# Interface mutations in a minibinder against pmp20

The target was peroxisomal membrane associated protein 20 (pmp20) from Schizosaccharomyces pombe.

Target sequence: MVAVGSTLPKVTLWENKPEEVVEFPSQGKFIIVGVPGAFTPPCSSQVPGYIANEKQFAAKGISGIYVVAVNDVFVTKAWKKSFDGGEQSGVHFVADWNGEFTKAFDAGFDASGLLGPLRSKRYAAVVENGKVVKVFIENEVTDVDISSADKVLSSL

Starting binder sequence: MTIHIEVEVTDPKTGDMFVYFFSADSPENLEELLKSLMQKIKKRGVDKIEVRVRADDPEKARELAELIVRIFKELGFTNIRVEIRGNEIRVTAEFE

A model of the two together, with the target as the first chain:
Amino acid sequence: MVAVGSTLPKVTLWENKPEEVVEFPSQGKFIIVGVPGAFTPPCSSQVPGYIANEKQFAAKGISGIYVVAVNDVFVTKAWKKSFDGGEQSGVHFVADWNGEFTKAFDAGFDASGLLGPLRSKRYAAVVENGKVVKVFIENEVTDVDISSADKVLSSL
Amino acid sequence: MTIHIEVEVTDPKTGDMFVYFFSADSPENLEELLKSLMQKIKKRGVDKIEVRVRADDPEKARELAELIVRIFKELGFTNIRVEIRGNEIRVTAEFE
Repeated sequence: MVAVGSTLPKVTLWENKPEEVVEFPSQGKFIIVGVPGAFTPPCSSQVPGYIANEKQFAAKGISGIYVVAVNDVFVTKAWKKSFDGGEQSGVHFVADWNGEFTKAFDAGFDASGLLGPLRSKRYAAVVENGKVVKVFIENEVTDVDISSADKVLSSL
Repeated sequence: MTIHIEVEVTDPKTGDMFVYFFSADSPENLEELLKSLMQKIKKRGVDKIEVRVRADDPEKARELAELIVRIFKELGFTNIRVEIRGNEIRVTAEFE
């Protein structure tokens, strides 16, 4: 379980193309949404809420939303494009292809029976000035409940 | 039944408050999840914790409150205080 009050792991993450590195803001407030896998039905049901509520999150001071999956950048890019309004969205679709961010964030689980050896649990984390201040962790990886956009937004 | 739980911890060095949000599908599941979280919180040196839960009715609220108090005692928390207002429970505790 991810620890509140901790700083983010210093682990490389990618988006859009193989050479494009994600840089999280050092200041301000943003959201990380961890998901078990791109294109899976629960993950694909969760993400539209974040896209649809970008303005509402911004009104609460959220400077960015980063959806992180243990997939390669070609998968996460294609996944972003698969959503209505996805290509135009400011939501970052982030590749943790080797699972090192997920592992360092203590958010991993063994999905060997279905998706692969290491995948992310379903969570949302609010990061403020480089520290995790709120964490929403689903009881089951297939649940979309407390980590949904509506629930996270209402906590802000 | 889905039980939504908020666990607020205070950083003893800064006074900053941080919140965990999670859910449980039964009192037994709540006990498992809460024990796991409390053990991690204890290891990290947090000295004050508040658990907030909303139950279906006042009788269930009392049952959940008793469960949370038992968990705190088993894990060595002290200065345990309980507040029940209708369906809502707030339990606070400290490490010594």

All structures and changes in binding described here were predicted by computation, and none was measured.

## Contacts with the target's C-terminal region

The first mutant carried N29->H in binder helix 1, where the asparagine had hydrogen-bonded to target N139. With this mutation, predicted affinity stayed about level with that of the starting design, which remained the reference. H29 kept the hydrogen bond and also leaned against N139, while binder Y20 gained contacts with target V2 and V135. Either polar side chain seemed able to partner this loop asparagine.

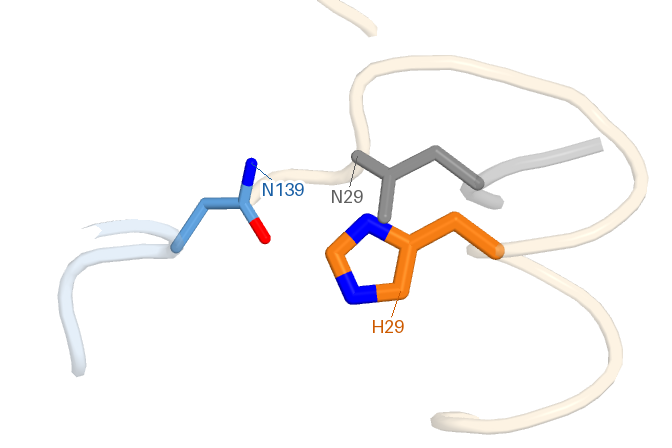
Binder mutation N29->H beside target N139, with the old side chain in gray, the new one in orange and the target in blue. The close-ups each come from a single predicted structure, whose polar contacts are dashed; a bond that most other predictions lack is treated as absent in the text.

F21->Y altered binder strand 2, where the phenylalanine had rested against target K134 and F136 and paired through its backbone with V135 and I137. This form was predicted to bind better than the reference and took its place. Y21 preserved those interactions, hydrogen-bonded to K134 and extended its packing to target I146 and S155. The hydroxyl probably supplied a polar partner for the lysine without costing the ring its fit.

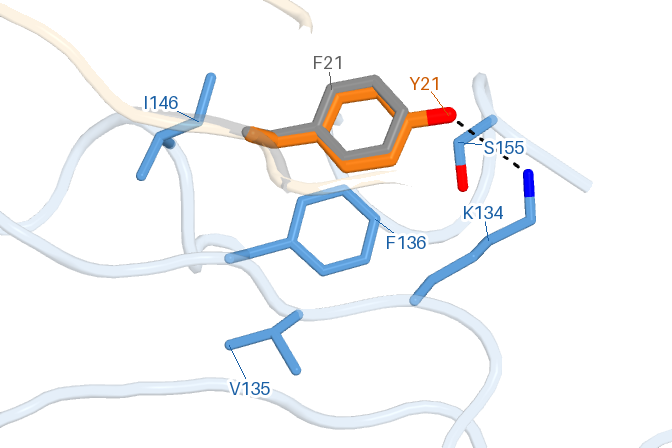
Binder mutation F21->Y with target K134, V135, F136, I146 and S155.

T2->Q lengthened a residue near the binder's N terminus that had only grazed target D145. When the binder carried it, computed affinity held roughly steady, and the reference was kept. Q2 came near target N139, D143 and D145 without engaging any firmly, suggesting that extra reach alone achieved little at this acidic loop.

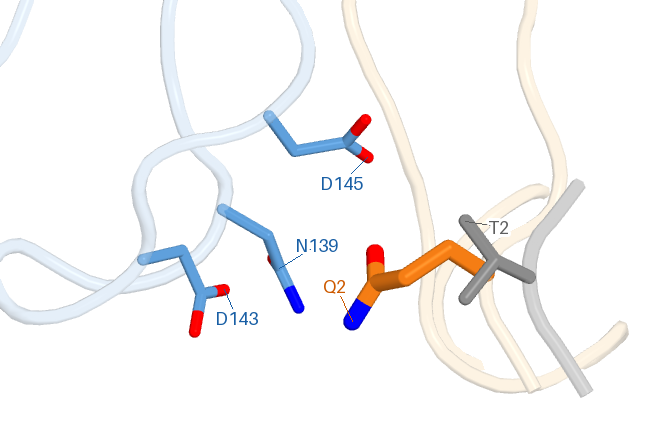
Binder mutation T2->Q with target N139, D143 and D145.

L33->S replaced a leucine in binder helix 1 that had made only marginal contact with target N139. With this mutation, predicted affinity fell sharply, and L33 was retained. The serine lay just within reach of target M1. Binder D16 and F18 gained contacts around target K131, but binder Y20 and Y21 lost their hydrogen bonds to target V4 and K134, respectively. The leucine may have mattered mainly within the binder, supporting the fold that positioned strand 2.

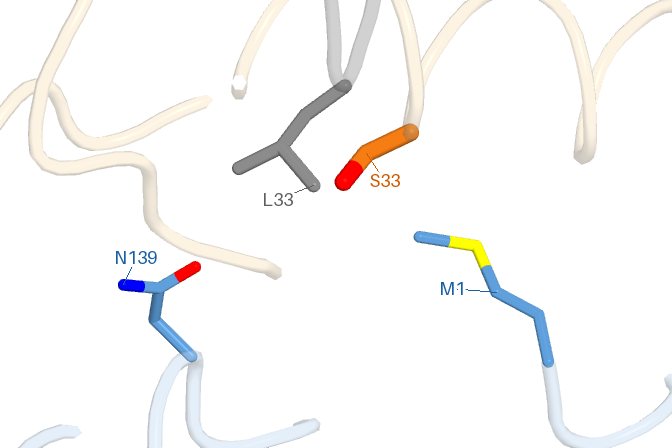
Binder mutation L33->S with target M1 and N139.

## The paired strands and the acidic loop

V19->W enlarged a residue of binder strand 2 whose backbone had hydrogen-bonded to target V133 and V135. The tryptophan form performed on a par with the reference in the predictions and was not carried forward. W19 maintained the pairing and added packing against target K134, while binder Y20 lost contact with target A3 and binder R44 lost its hydrogen bond to target V4. The position appeared to contribute chiefly through its backbone, with little to gain from added bulk.

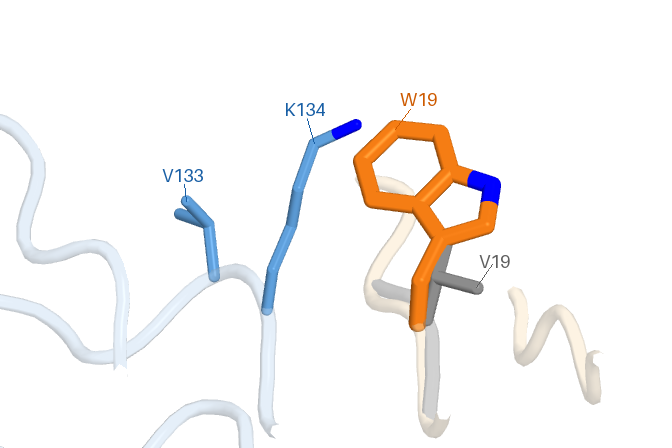
Binder mutation V19->W with target V133 and K134.

T2->R changed the binder threonine that sat at the fringe of target D145. When the binder carried this arginine, its predicted affinity rose, and the mutant became the reference. R2 formed salt bridges with target D143 and D145. Since the long but neutral glutamine had made little difference, positive charge was the likely source of the gain.

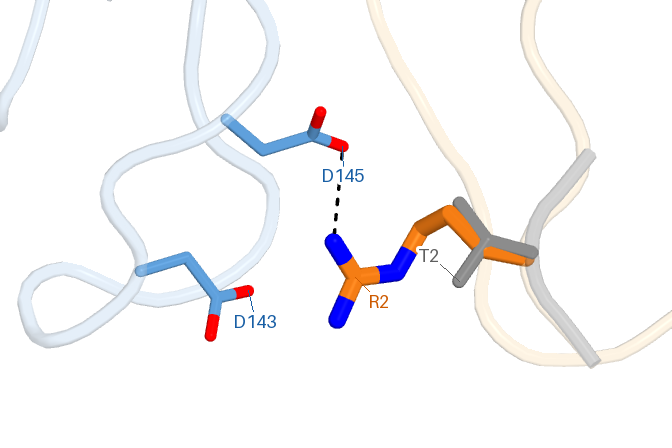
Binder mutation T2->R with target D143 and D145.

The next mutant combined Y21->Q + A24->S + N29->Y. Binder Y21 had packed among target K134, F136, I146 and S155, while binder A24 had brushed target N139 and N29 had hydrogen-bonded to it. With these mutations, modelled affinity dropped far below that of the reference, and none was kept. The binder could not be placed reliably, so no new contacts could be assigned. Loss of the aromatic ring at position 21 was a plausible cause, although its effect could not be separated from the others.

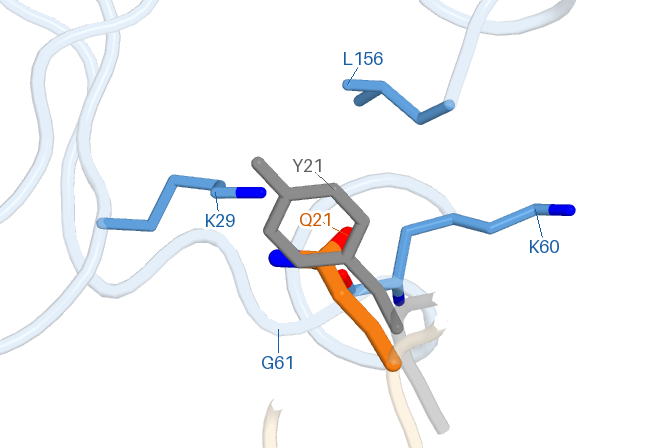
Binder mutation Y21->Q, with the earlier binder superimposed on the new pose and target K29, K60, G61 and L156 drawn.

V19->G + S23->E affected both ends of the binder's pairing segment. V19 had been backbone-bonded to target V133 and V135, and S23 had lain loosely beside target I137, N139 and D145. This form was predicted to bind far more weakly than the reference, which stayed in place. No dependable structure of the complex emerged. Glycine could have loosened the strand, and glutamate could have been repelled by target D145, but neither was tested alone.

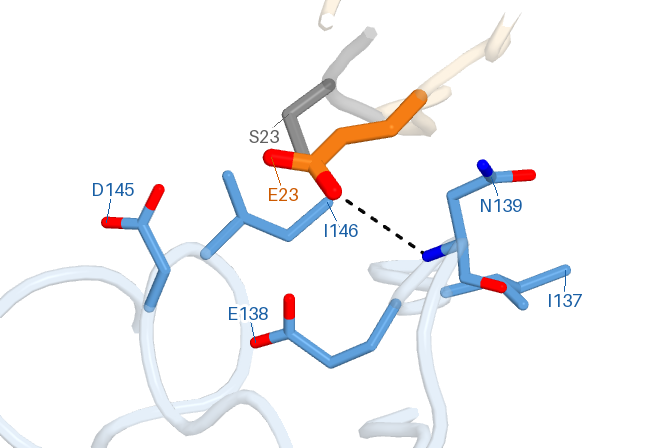
Binder mutation S23->E with target I137, E138, N139, D145 and I146.

V9->F + Y21->D replaced a valine in binder strand 1 that had skimmed target V4, together with the tyrosine lying against target K134 and F136. When the binder carried both, its computed affinity fell steeply, and the reference was unchanged. The binding mode was again uncertain. Aspartate was unlikely to reproduce the ring's packing, and phenylalanine may have crowded the binder's fold. Both mutants that removed the ring at position 21 fared poorly, although each also carried changes elsewhere.

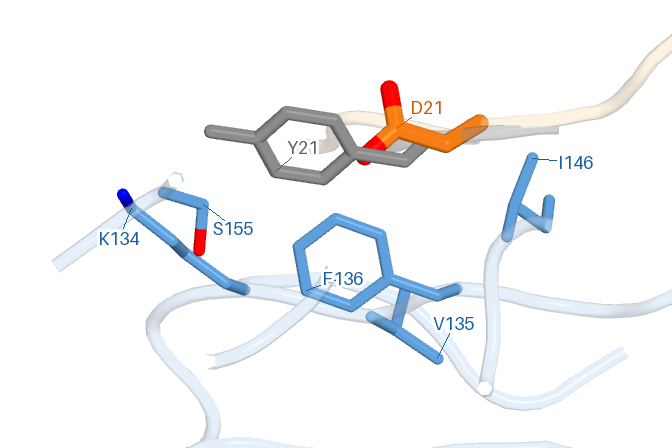
Binder mutation Y21->D with target K134, V135, F136, I146 and S155.

## The flanks of the strand pair

F18->Y + A24->V + K40->R spanned binder strand 2 and helix 1. F18 had covered target V4, G5 and V133, A24 had lightly contacted target N139, and K40 had formed a salt bridge with target D106. With these mutations, predicted affinity increased, and all three entered the reference.

Y18 and V24 had the same partners as their predecessors, whereas R40 kept the salt bridge and also packed against target M1. Binder F22 gained contact with target M1 and I137, and binder S23 gained backbone pairing with I137, although binder N29 lost its hydrogen bond to target N139. Closer seating of strand 2 may have explained the improvement, which could not be credited to any one mutation.

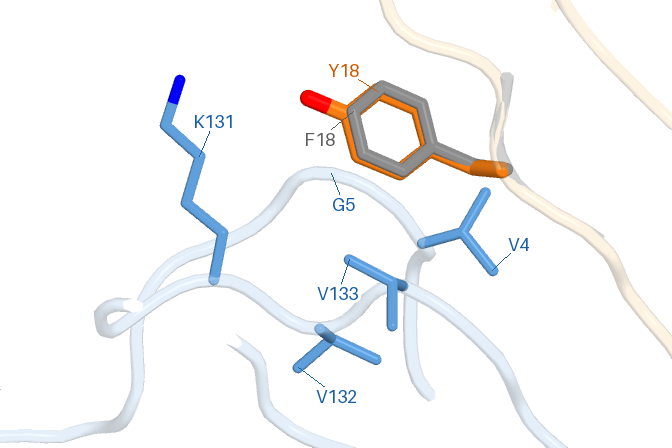
Binder mutation F18->Y with target V4, G5, K131, V132 and V133.

S23->H replaced a binder serine that by then paired through its backbone with target I137 and N139, hydrogen-bonded to D145 and touched I146. The histidine form performed worse than the reference in the predictions and was set aside. H23 still engaged D145 and I146, but its backbone pairing was gone. Binder H4 also lost its contacts with those residues, and binder R2 lost its salt bridge to target D143. The larger ring probably competed with its neighbors for a confined site.

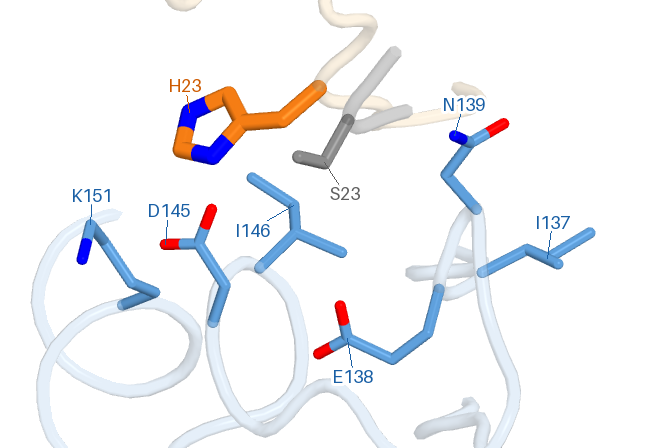
Binder mutation S23->H with target I137, E138, N139, D145, I146 and K151.

Y18->L + S36->D changed the binder ring lying over target V4, G5 and V133, along with a helix 1 serine that had no persistent target contact. When the binder carried this pair, its expected affinity was about the same, and the reference was retained. L18 contacted V4 and V133 but not G5, and D36 only grazed target M1. Binder D11, T14 and D16 gained polar interactions with target K131, while binder Y20 lost its packing against M1. These gains and losses may have offset one another.

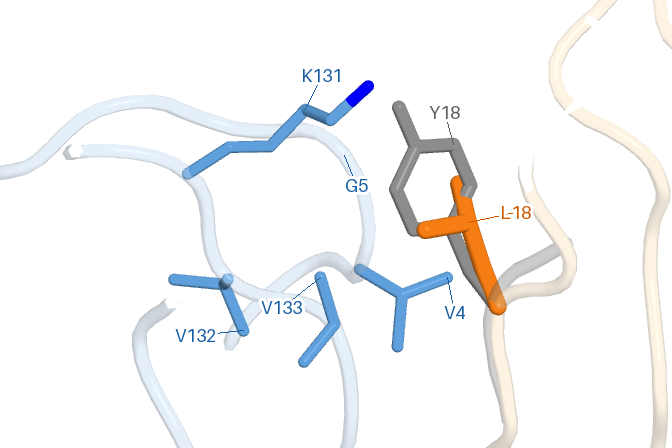
Binder mutation Y18->L with target V4, G5, K131, V132 and V133.

H4->Y + S36->D joined the same helix mutation to one in binder strand 1, where H4 had hydrogen-bonded to target D145 and rested on I146. With this combination, predicted affinity increased, and the mutant became the reference. Y4 kept both interactions and added packing against D145, while D36 again made only glancing contact with target M1. Binder S23 lost its backbone pairing and its contact with I146, so the contacts explained the gain only in part. Y4 seemed the likelier contributor given its location, but neither mutation was examined alone.

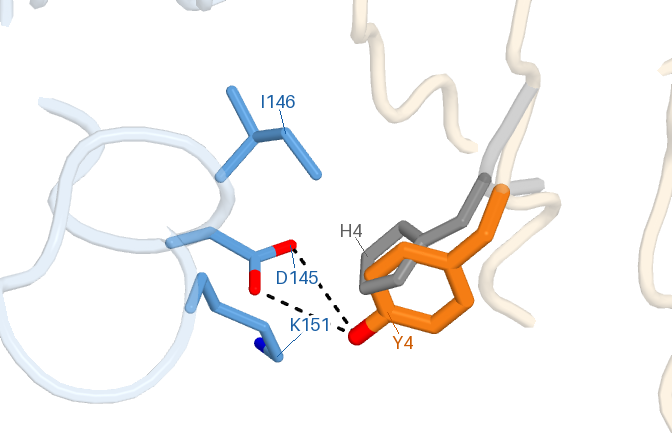
Binder mutation H4->Y with target D145, I146 and K151.

R40->L replaced the arginine in binder helix 1 that had lain against target M1 and formed a salt bridge with target D106. When the binder carried leucine there, its predicted affinity fell, and R40 was retained. L40 still packed against M1 but could not pair with D106. Among other shifts, binder R2 lost its salt bridge to target D143, and binder Y20 exchanged packing on M1 for a hydrogen bond to the backbone of target V2. Nonpolar contact apparently could not make up for the missing charge.

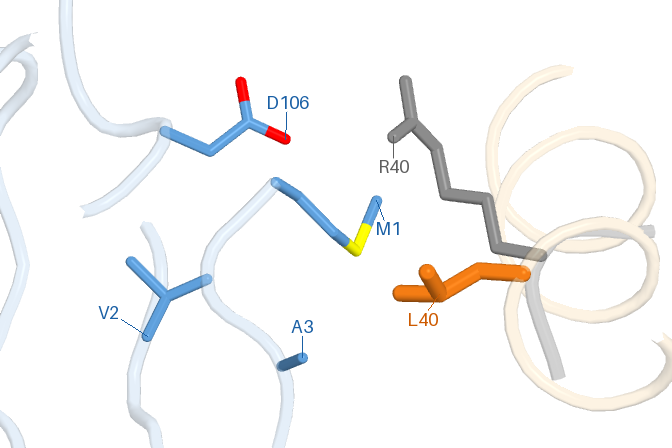
Binder mutation R40->L with target M1, V2, A3 and D106.

## The interface as a whole

The best design carried T2->R + H4->Y + F18->Y + F21->Y + A24->V + S36->D + K40->R. It was predicted to bind far better than the starting design, and its interface was modelled with confidence.

Final binder sequence: MRIYIEVEVTDPKTGDMYVYYFSVDSPENLEELLKDLMQRIKKRGVDKIEVRVRADDPEKARELAELIVRIFKELGFTNIRVEIRGNEIRVTAEFE

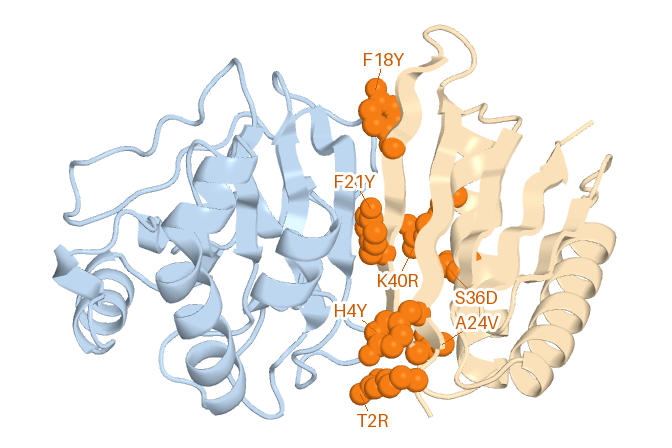
The final complex, with the target in pale blue, the binder in pale orange and side chains that differ from the start as orange spheres.

The predictions favored a binder whose strand 2 paired with target V133, V135 and I137 through the backbones of positions 19 and 21. Tyrosine was the preferred residue tried at binder position 21, combining aromatic packing with a hydrogen bond to target K134, while position 19 accepted valine or tryptophan. Binder Y18, Y20 and F22 covered nonpolar surface on that target strand and around target M1 and V4.

On the flanks, the predictions favored positive charge opposite the target's aspartates: arginine at binder position 2 for D143 and D145, and a basic residue at position 40 for D106. Near target D145 and I146, they favored a small serine over histidine at binder position 23, beside a hydrogen-bonding ring at position 4. Changes to avoid on this evidence were added bulk at binder position 23, loss of charge at 40 and a small polar residue in place of L33. Removing the ring at 21, or placing glycine at 19 and glutamate at 23, was also disfavored, although only in combined mutants.